# An antibody against a ferredoxin helix and its flanking loops

The only tryptophan in the target, a ferredoxin from Calotrichaceae, sits in a short helix with a valine and two methionines. Lysines border this hydrophobic patch.

Target sequence: MGNMNFVKESKEVIAANGANMRLSAMQNGIDIYKVWGKMMNCGGYGQCGTCIVEITEGIENLSPRTDAENQILKKKPENYRLACQTLVNGPVSIITKPK

Starting antibody Fv: VH: QVQLVQSGAEVKKPGSSVKVSCKASGGNFFGYPISWVRQAPGQGLEWMGWIKHLLGEINYAQKFQGRVIITADESSNTAYMELNSLKSEDTAVYYCAKYSQEPGDDDDYDNFEIKQIWGQGTMVTVSS VL: DIVLTQTPLSLPVSLGDQASISCRSSQSVVDSDGTNNLHWYLQKPGQSPKLLIYKASNRASGVPDRFSGSGSGTDFTLKISRVEAEDLGVYFCSQLDSSLTFTFGAGTKLELK

A model of the two together, with the target as the first chain:
């Protein structure tokens, strides 16, 4: 069970294993984008950094970082992910729009 | 370094149309929005619209809705702005602008405001 | 649409003067992360606009520290501590709102007396 806890939004999303984090957030009314990110995002193709999230718990329950994530997030810690590139296979706590 | 090069100045009659081109060189054009802004002589800046072609997303300023058509051609790395039913009030310099994060860029990926490229402007004169 | 009102529209100065330009928005420009989506541009004669200040108070790369921005919510100020000849031109405030609509202030022309 891909149980996603969106900390800032105080919302829990329950999905099947392998659920895409970006799609799950969007389908459940969770706004992962700042205003400029709403205009600038690539639509989930792993070509931009606008869907960036911080994982506070459950990083072991996520798919490995993709090559796209490693390039885009090269200056960020390993617990920073691109939601569009992240599949959820267990409980996870997520901070949207991280600093 | 990315550059935006616009088509040359145009003189048009009222009631006609103009199509201004904006070609990107030296960078990745796709997936990033292209914005169009105009400036009448001695006046301020006026946003017209933007296109994010890869995703088929377009947003027009309300003032220009129904008169402006913004398109892009990936094969030529070029965006276009067409303004129809021209009036003397449409006499202006027309700019394209790109806001982006590029692959391999060391900038913060959520501070798009600091990565801006503007075209040189295209003067469009509408006179009888 | 959010309306940005700049004052003054014309600001005559002598070189070395302090200059202050106001931008007032019809609605709050605060983003979901608490930042102010209010930006300042300088357009020198015959040139395209160039970003000076982003997110109300941050200087863009290469902008001298005599430029500073301040304010929050709806009221914003750009200050130049000592005007130099290269600072002359038209200053615009700008914002992008949640409807993904850009607006600009009418501009302030900084010019010699």
């Amino acid at each position: 069970m891909g149980n996603m806890n969106f900390v800032k939004e105080s919302k829990e999303v329950i999905a099947a294993n392998g659920a895409n984090m970006r799609l799950s957030a969007m389908q459940n009314g969770i706004d992962i984008y700042k205003v400029w990110g709403k205009m600038m995002n690539c639509g989930g193709y792993g070509q931009c950094g606008t869907c960036i999230v911080e994982i506070t718990e459950g990083i072991e329950n996520l798919s490995p970082r993709t090559d796209a994530e490693n390039q885009i997030l090269k200056k960020k810690p390993e617990n920073y992910r691109l939601a569009c590139q992240t599949l959820v296979n267990g409980p996870v706590s997520i901070i949207t729009k991280p600093k | 370094q990315v550059q935006l090069v616009q088509s040359g100045a145009e003189v048009k009659k009222p009631g006609s149309s103009v199509k201004v081109s904006c070609k990107a060189s030296g960078g990745n054009f796709f997936g990033y929005p292209i914005s169009w802004v105009r400036q009448a002589p001695g006046q301020g800046l006026e946003w017209m619209g933007w296109i994010k072609h890869l995703l088929g997303e377009i947003n027009y300023a309300q003032k220009f809705q129904g008169r402006v058509i913004i398109t892009a051609d990936e094969s030529s790395n070029t965006a276009y702005m067409e303004l129809n039913s021209l009036k003397s009030e449409d006499t202006a310099v027309y700019y394209c602008a790109k806001y982006s994060q590029e692959p391999g860029d060391d900038d913060d990926y959520d501070n798009f405001e600091i990565k801006q490229i503007w075209g040189q402007g295209t003067m469009v004169t509408v006179s009888s | 649409d959010i309306v940005l009102t700049q004052t003054p529209l014309s600001l005559p100065v002598s070189l070395g003067d302090q200059a202050s330009i106001s931008c007032r928005s019809s609605q709050s420009v605060v983003d979901s992360d608490g930042t102010n989506n209010l930006h300042w541009y300088l357009q020198k004669p015959g040139q395209s606009p160039k970003l000076l200040i982003y997110k109300a108070s941050n200087r863009a790369s290469g902008v001298p520290d005599r430029f500073s921005g301040s304010g929050s919510g709806t009221d914003f100020t750009l200050k130049i501590s000592r005007v130099e000849a290269e600072d002359l031109g038209v200053y615009f405030c700008s914002q992008l709102d949640s409807s993904l609509t850009f607006t600009f202030g009418a501009g302030t022309k900084l010019e010699l007396k």

Every structure here is computed, and every binding outcome is inferred from those models rather than measured. Numbering is sequential along each chain. Antibody residues are marked heavy or light; all others belong to the target.

Initially, light Leu96 and light Phe102 cover Trp36 and Met39, heavy Tyr99 meets Met40, and antibody aspartates pair with Lys34 and Lys75. Each mutant is made from the running best and compared with it.

## Around Met40 and Asn41

Does heavy F29L/Q101M/E113K with light D31E disrupt association with the target?

Result: No, predicted association is promoted, and this becomes the running best. In CDR-H3, heavy Met101 lies against Met40, Cys48 and Thr50, where glutamine made no lasting contact. Light Glu31 keeps its hydrogen bond to the Val35 backbone and also reaches Lys34. The other two positions stay clear. Added packing may explain the gain, but no substitution is isolated.

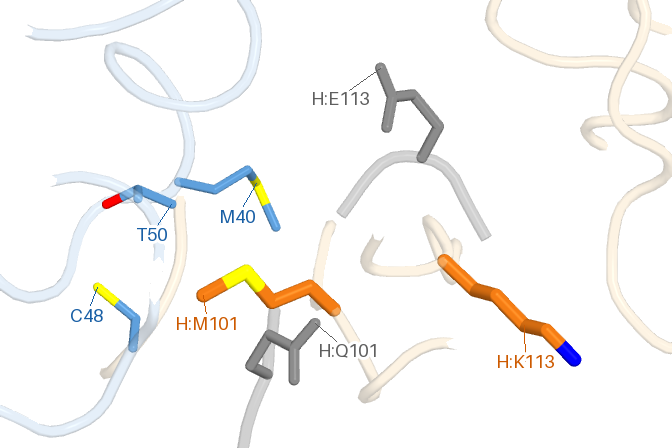
Heavy Q101M/E113K overlaid on the new pose, with old side chains gray, new ones orange, and target Met40, Cys48 and Thr50 blue. In every panel, a dashed line is a polar contact in that particular model; some don't hold up in repeat predictions, and the text doesn't count them.

Would you expect heavy S100T to destabilise the complex?

Result: No, the complex is likely stabilised, and the substitution is kept. Serine and threonine both merely graze Met40, so contacts do not explain the gain.

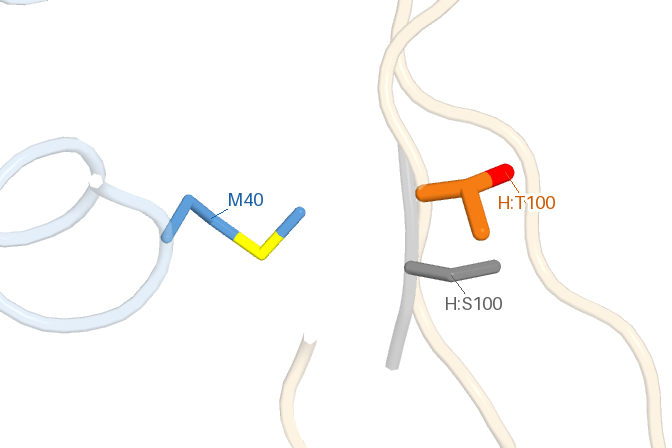
Heavy S100T beside target Met40.

Is the heavy G31N mutant a poorer binder than the running best?

Result: Yes, it is predicted to bind more poorly and is dropped. This CDR-H1 position loses a faint touch on Asn41. Elsewhere, salt bridges to Lys76 and Lys99 disappear, suggesting an indirect cost.

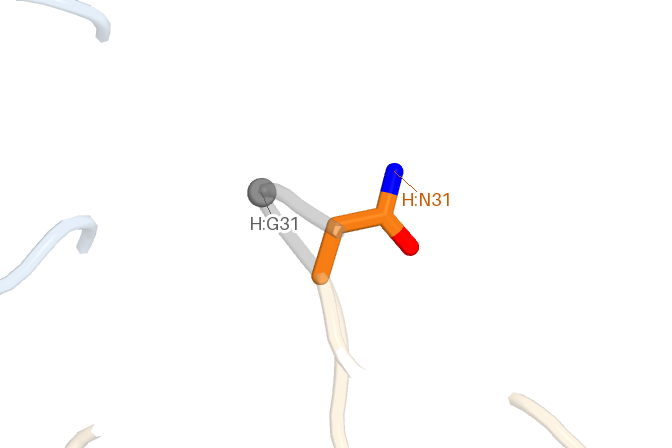
Heavy G31N, with no target residue near enough to draw.

Is heavy T100S/M101Q/K115G an upgrade?

Result: No, a large predicted downgrade. Polar heavy Gln101 only brushes the surface methionine covered, plausibly weakening the packing. However, the helpful threonine is also undone, and heavy Gly115, though away from the target, could loosen the loop.

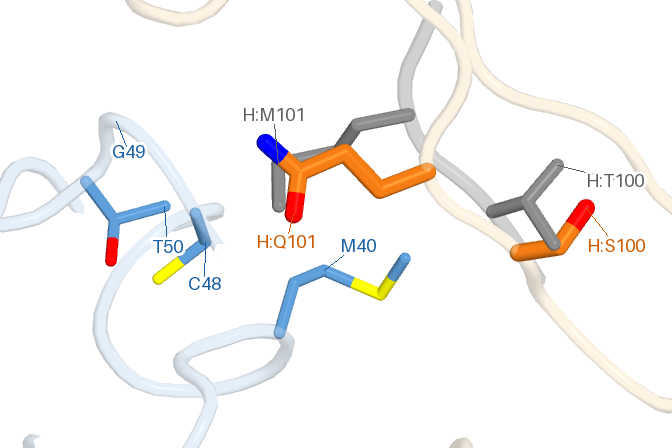
Heavy T100S/M101Q with target Met40, Cys48, Gly49 and Thr50.

Does heavy G31N/E57M/G104E disrupt association?

Result: No, modelled association is promoted, and all three substitutions carry forward. None makes a steady contact, so the cause is unclear, though heavy Met101 trades Cys48 and Thr50 for Trp36, Gly37 and Lys99. Heavy G31N, unfavorable alone, is tolerated in this company.

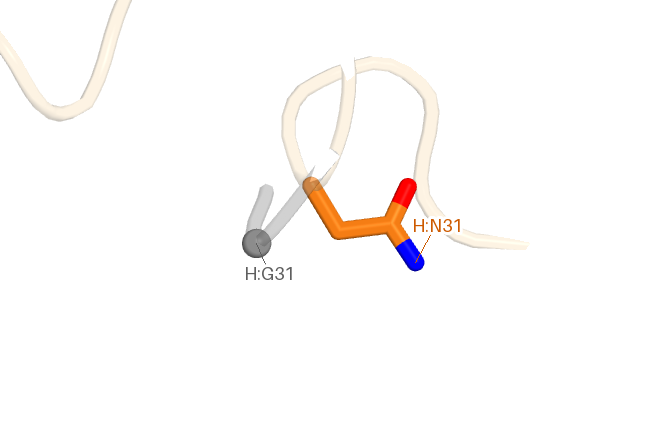
Heavy G31N in the triple mutant, with no target residue within drawing range.

## The helix and the loops beside it

Would you expect heavy Y109M with light T35M/S98F to destabilise the complex?

Result: Yes, it is likely much destabilised. Heavy Tyr109 rested on Gly49 and Ile72, and light Thr35 hydrogen-bonded to Lys34; neither methionine replaces these contacts. Light Phe98 gains packing on Val35 and a backbone hydrogen bond to Lys38, apparently too little compensation.

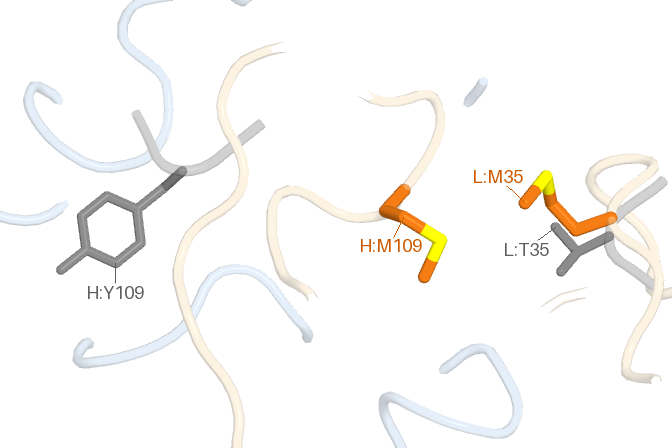
Heavy Y109M and light T35M overlaid on the new pose, with no target residue close enough to show.

Is heavy Y32V/Y99F with light D33S/D97F a poorer binder than the running best?

Result: Yes, far poorer in prediction. Heavy Val32 lacks the tyrosine's contact with Met40, and neutral light Ser33 cannot keep the Lys34 salt bridge. These losses may outweigh the packing both new phenylalanines add along the helix.

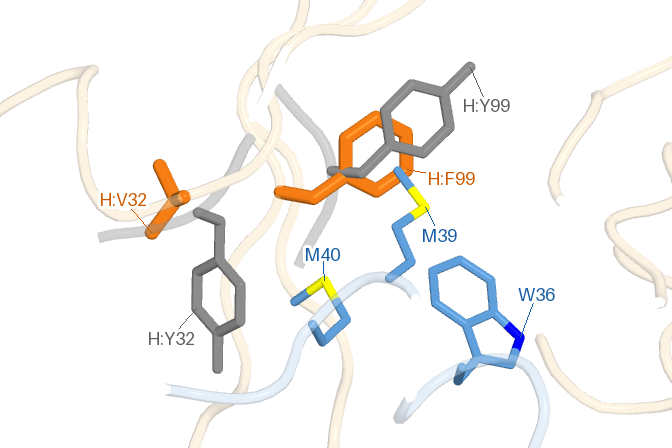
Heavy Y32V/Y99F with target Trp36, Met39 and Met40.

Is heavy D107L/Y109M/I114V an upgrade?

Result: No, a steep computed downgrade. Heavy Leu107 exchanges a salt bridge with Lys75 for packing on Lys76, and heavy Met109 again leaves Gly49 and Ile72. Heavy Val114 still meets Trp36, so the first two substitutions are the likelier causes.

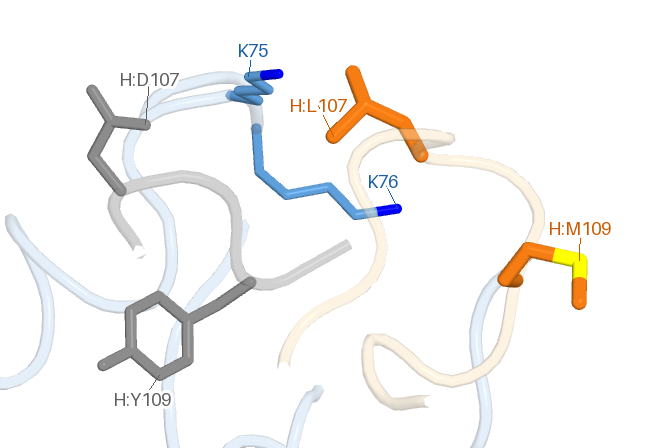
Heavy D107L/Y109M overlaid on the new pose, with target Lys75 and Lys76.

## Around Trp36 and Met39

Does heavy K52W disrupt association?

Result: Yes, predicted association is severely disrupted. The CDR-H2 lysine donated hydrogen bonds to the Met39 and Asn41 backbones. A bulky, rigid indole probably cannot do the same, but the mutant's placement is too uncertain to assign contacts.

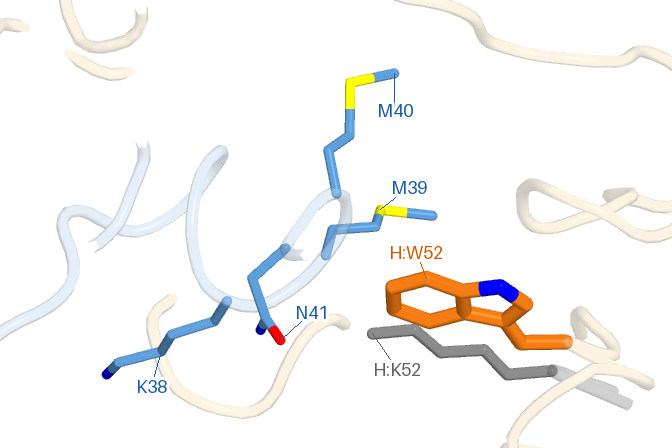
Heavy K52W with target Lys38, Met39, Met40 and Asn41.

Would you expect heavy Y32L/Y99V with light T35R/F102L to destabilise the complex?

Result: Yes, strong destabilisation is expected. Heavy Leu32 only skims Met40, heavy Val99 loses Trp36, and light Leu102 loses both Trp36 and Met39. Removing three aromatic rings probably leaves the helix poorly enclosed. Light Arg35 also forfeits the hydrogen bond to Lys34.

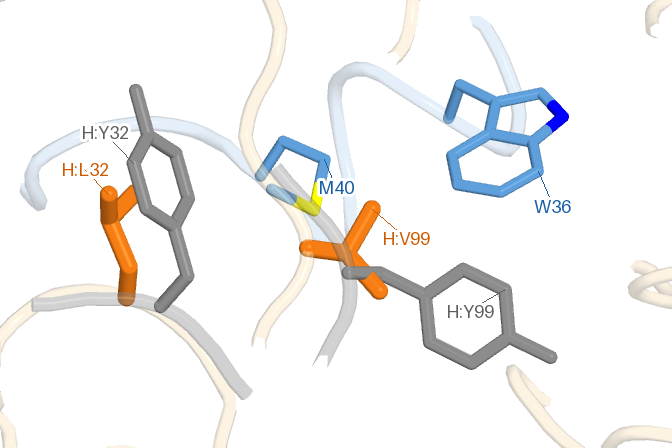
Heavy Y32L/Y99V with target Trp36 and Met40.

Is heavy D110G with light L96G/S98T a poorer binder than the running best?

Result: Yes, a far poorer predicted binder, with no reliable placement. Heavy Asp110 paired with Lys76, and light Leu96 spanned Val35, Trp36 and Met39. Glycine offers neither charge nor bulk, which probably matters more than replacing light Ser98, a marginal contact.

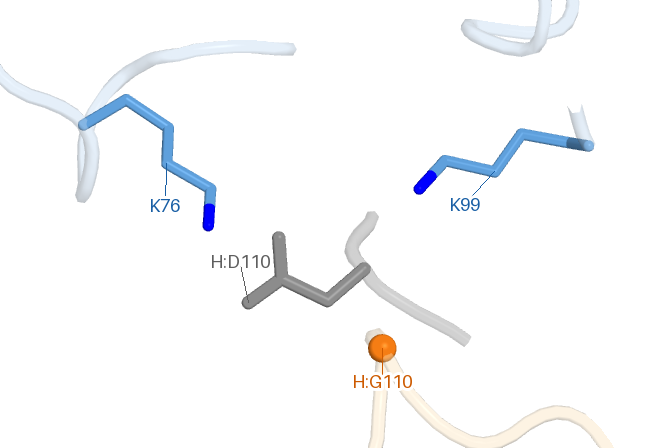
Heavy D110G laid onto the earlier pose, with target Lys76 and Lys99.

Is heavy I58T with light E31D/S98E an upgrade?

Result: No, a large modelled downgrade. The shorter light Asp31 here scarcely reaches Lys34 and Val35, although it bonded to Val35 in the starting design. Light Glu98 gains a salt bridge to Lys38, but bridges to Lys75 and Lys76 vanish, possibly a poor trade. Heavy position 58 stays off the target.

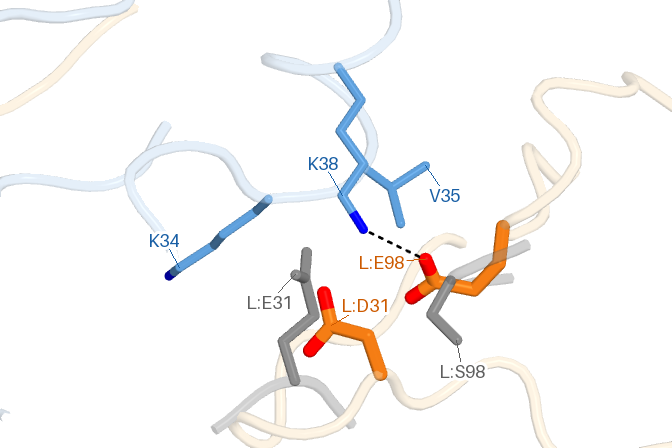
Light E31D/S98E with target Lys34, Val35 and Lys38.

Does heavy K52V/M101A with light H39W/L96V disrupt association?

Result: Yes, computed association is greatly disrupted. Heavy Val52 cannot make lysine's hydrogen bonds, and heavy Ala101 retains just a trace of contact with Met40. Light Trp39 loses histidine's hydrogen bond to Trp36, while light Val96 falls short of Met39. The pose also shifts, making blame hard to divide.

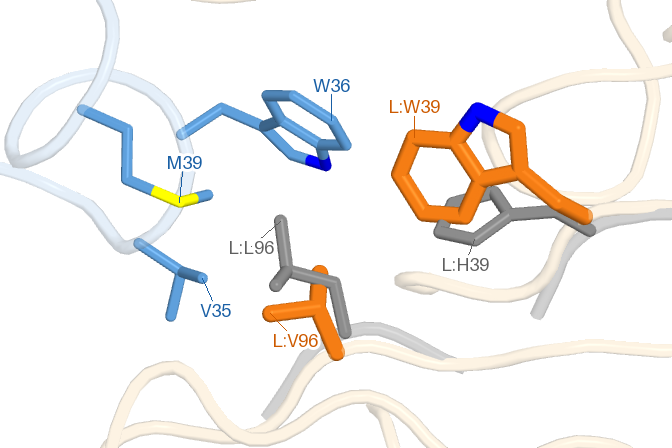
Light H39W/L96V overlaid on the new pose, with target Val35, Trp36 and Met39.

Would you expect heavy F112Q with light T35W/N37W/L96I to destabilise the complex?

Result: Yes, severe destabilisation is predicted, and no dependable pose emerges. Heavy Phe112 covered Thr50 and Lys99, while the three light positions lined Lys34 and the helix. Lost aromatic packing and crowding by two tryptophans are both possible causes.

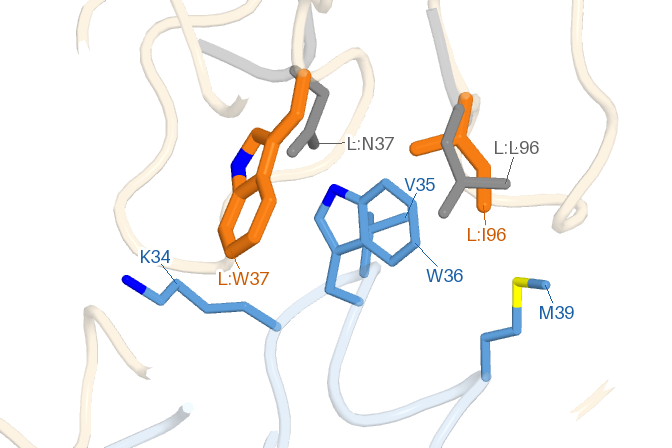
Light N37W/L96I laid onto the earlier pose, with target Lys34, Val35, Trp36 and Met39.

## Along CDR-H3 and CDR-L1

Is the heavy Y109R mutant a poorer binder than the running best?

Result: Yes, it is predicted to be much poorer. Packing on Gly49 and Ile72 gives way to a backbone hydrogen bond with Lys76. This single substitution suggests that the ring matters, consistent with both mutants carrying methionine here. Positive charge near the target's lysines may add a penalty.

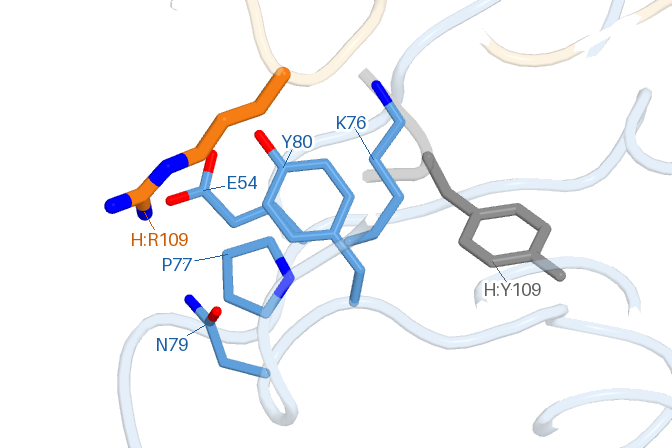
Heavy Y109R overlaid on the new pose, with target Glu54, Lys76, Pro77, Asn79 and Tyr80.

Is heavy M101Y an upgrade?

Result: No, more of a predicted sidegrade, so methionine stays. Tyrosine preserves the contacts with Trp36, Gly37, Met40 and Lys99 and adds Thr50. Either large, mostly nonpolar side chain seems able to fill this space.

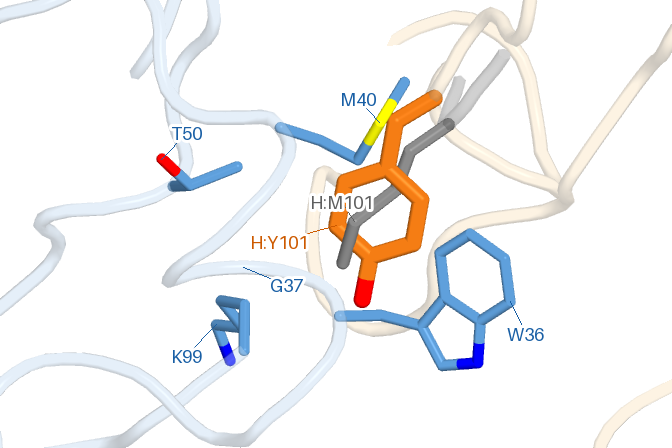
Heavy M101Y with target Trp36, Gly37, Met40, Thr50 and Lys99.

Does light E31L disrupt association?

Result: Yes, modelled association is sharply disrupted. Leucine still touches Val35 but loses the hydrogen bond to its backbone and the packing on Lys34. Light Thr35 also releases Lys34. This edge appears to need polar partners as well as packing.

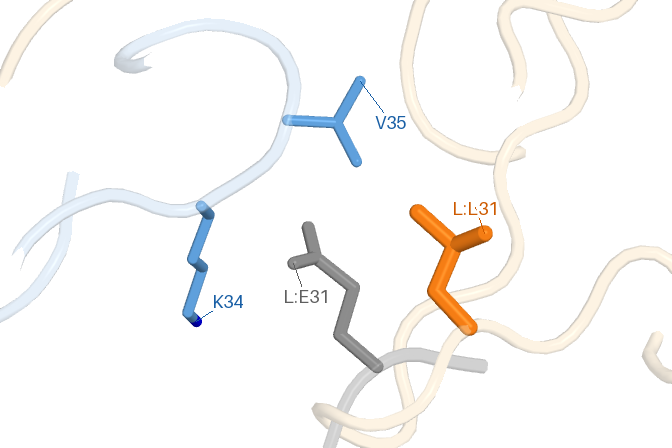
Light E31L with target Lys34 and Val35.

## The whole interface

The overall best carries heavy F29L/G31N/E57M/S100T/Q101M/G104E/E113K and light D31E. It is predicted to bind far better than the starting design, with moderate confidence in the modelled interface.

Final sequence: VH: QVQLVQSGAEVKKPGSSVKVSCKASGGNLFNYPISWVRQAPGQGLEWMGWIKHLLGMINYAQKFQGRVIITADESSNTAYMELNSLKSEDTAVYYCAKYTMEPEDDDDYDNFKIKQIWGQGTMVTVSS VL: DIVLTQTPLSLPVSLGDQASISCRSSQSVVESDGTNNLHWYLQKPGQSPKLLIYKASNRASGVPDRFSGSGSGTDFTLKISRVEAEDLGVYFCSQLDSSLTFTFGAGTKLELK

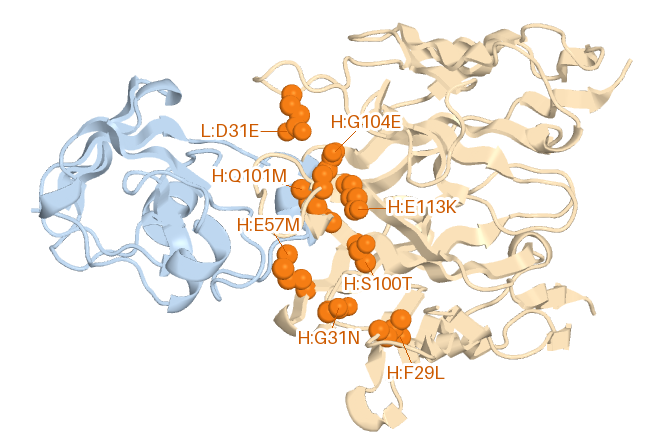
The final complex, with the target pale blue, the antibody pale orange, and side chains that differ from the start as orange spheres.

The predictions favor a hydrophobic enclosure for Val35, Trp36, Met39 and Met40: aromatic rings at heavy 32, heavy 99 and light 102, leucine at light 96, and methionine or tyrosine at heavy 101. Around it, they favor acids at light 33, heavy 107 and heavy 110, facing Lys34, Lys75 and Lys76 respectively. Most of that evidence comes from combined substitutions.

Single substitutions give firmer support to heavy Lys52 and light Glu31 for hydrogen bonds to the target's backbone, heavy Tyr109 for covering Gly49 and Ile72, and threonine over serine at heavy 100. The models discourage shrinking the side chains around the helix, removing the bordering acids, or replacing hydrogen-bonding residues with hydrophobic bulk.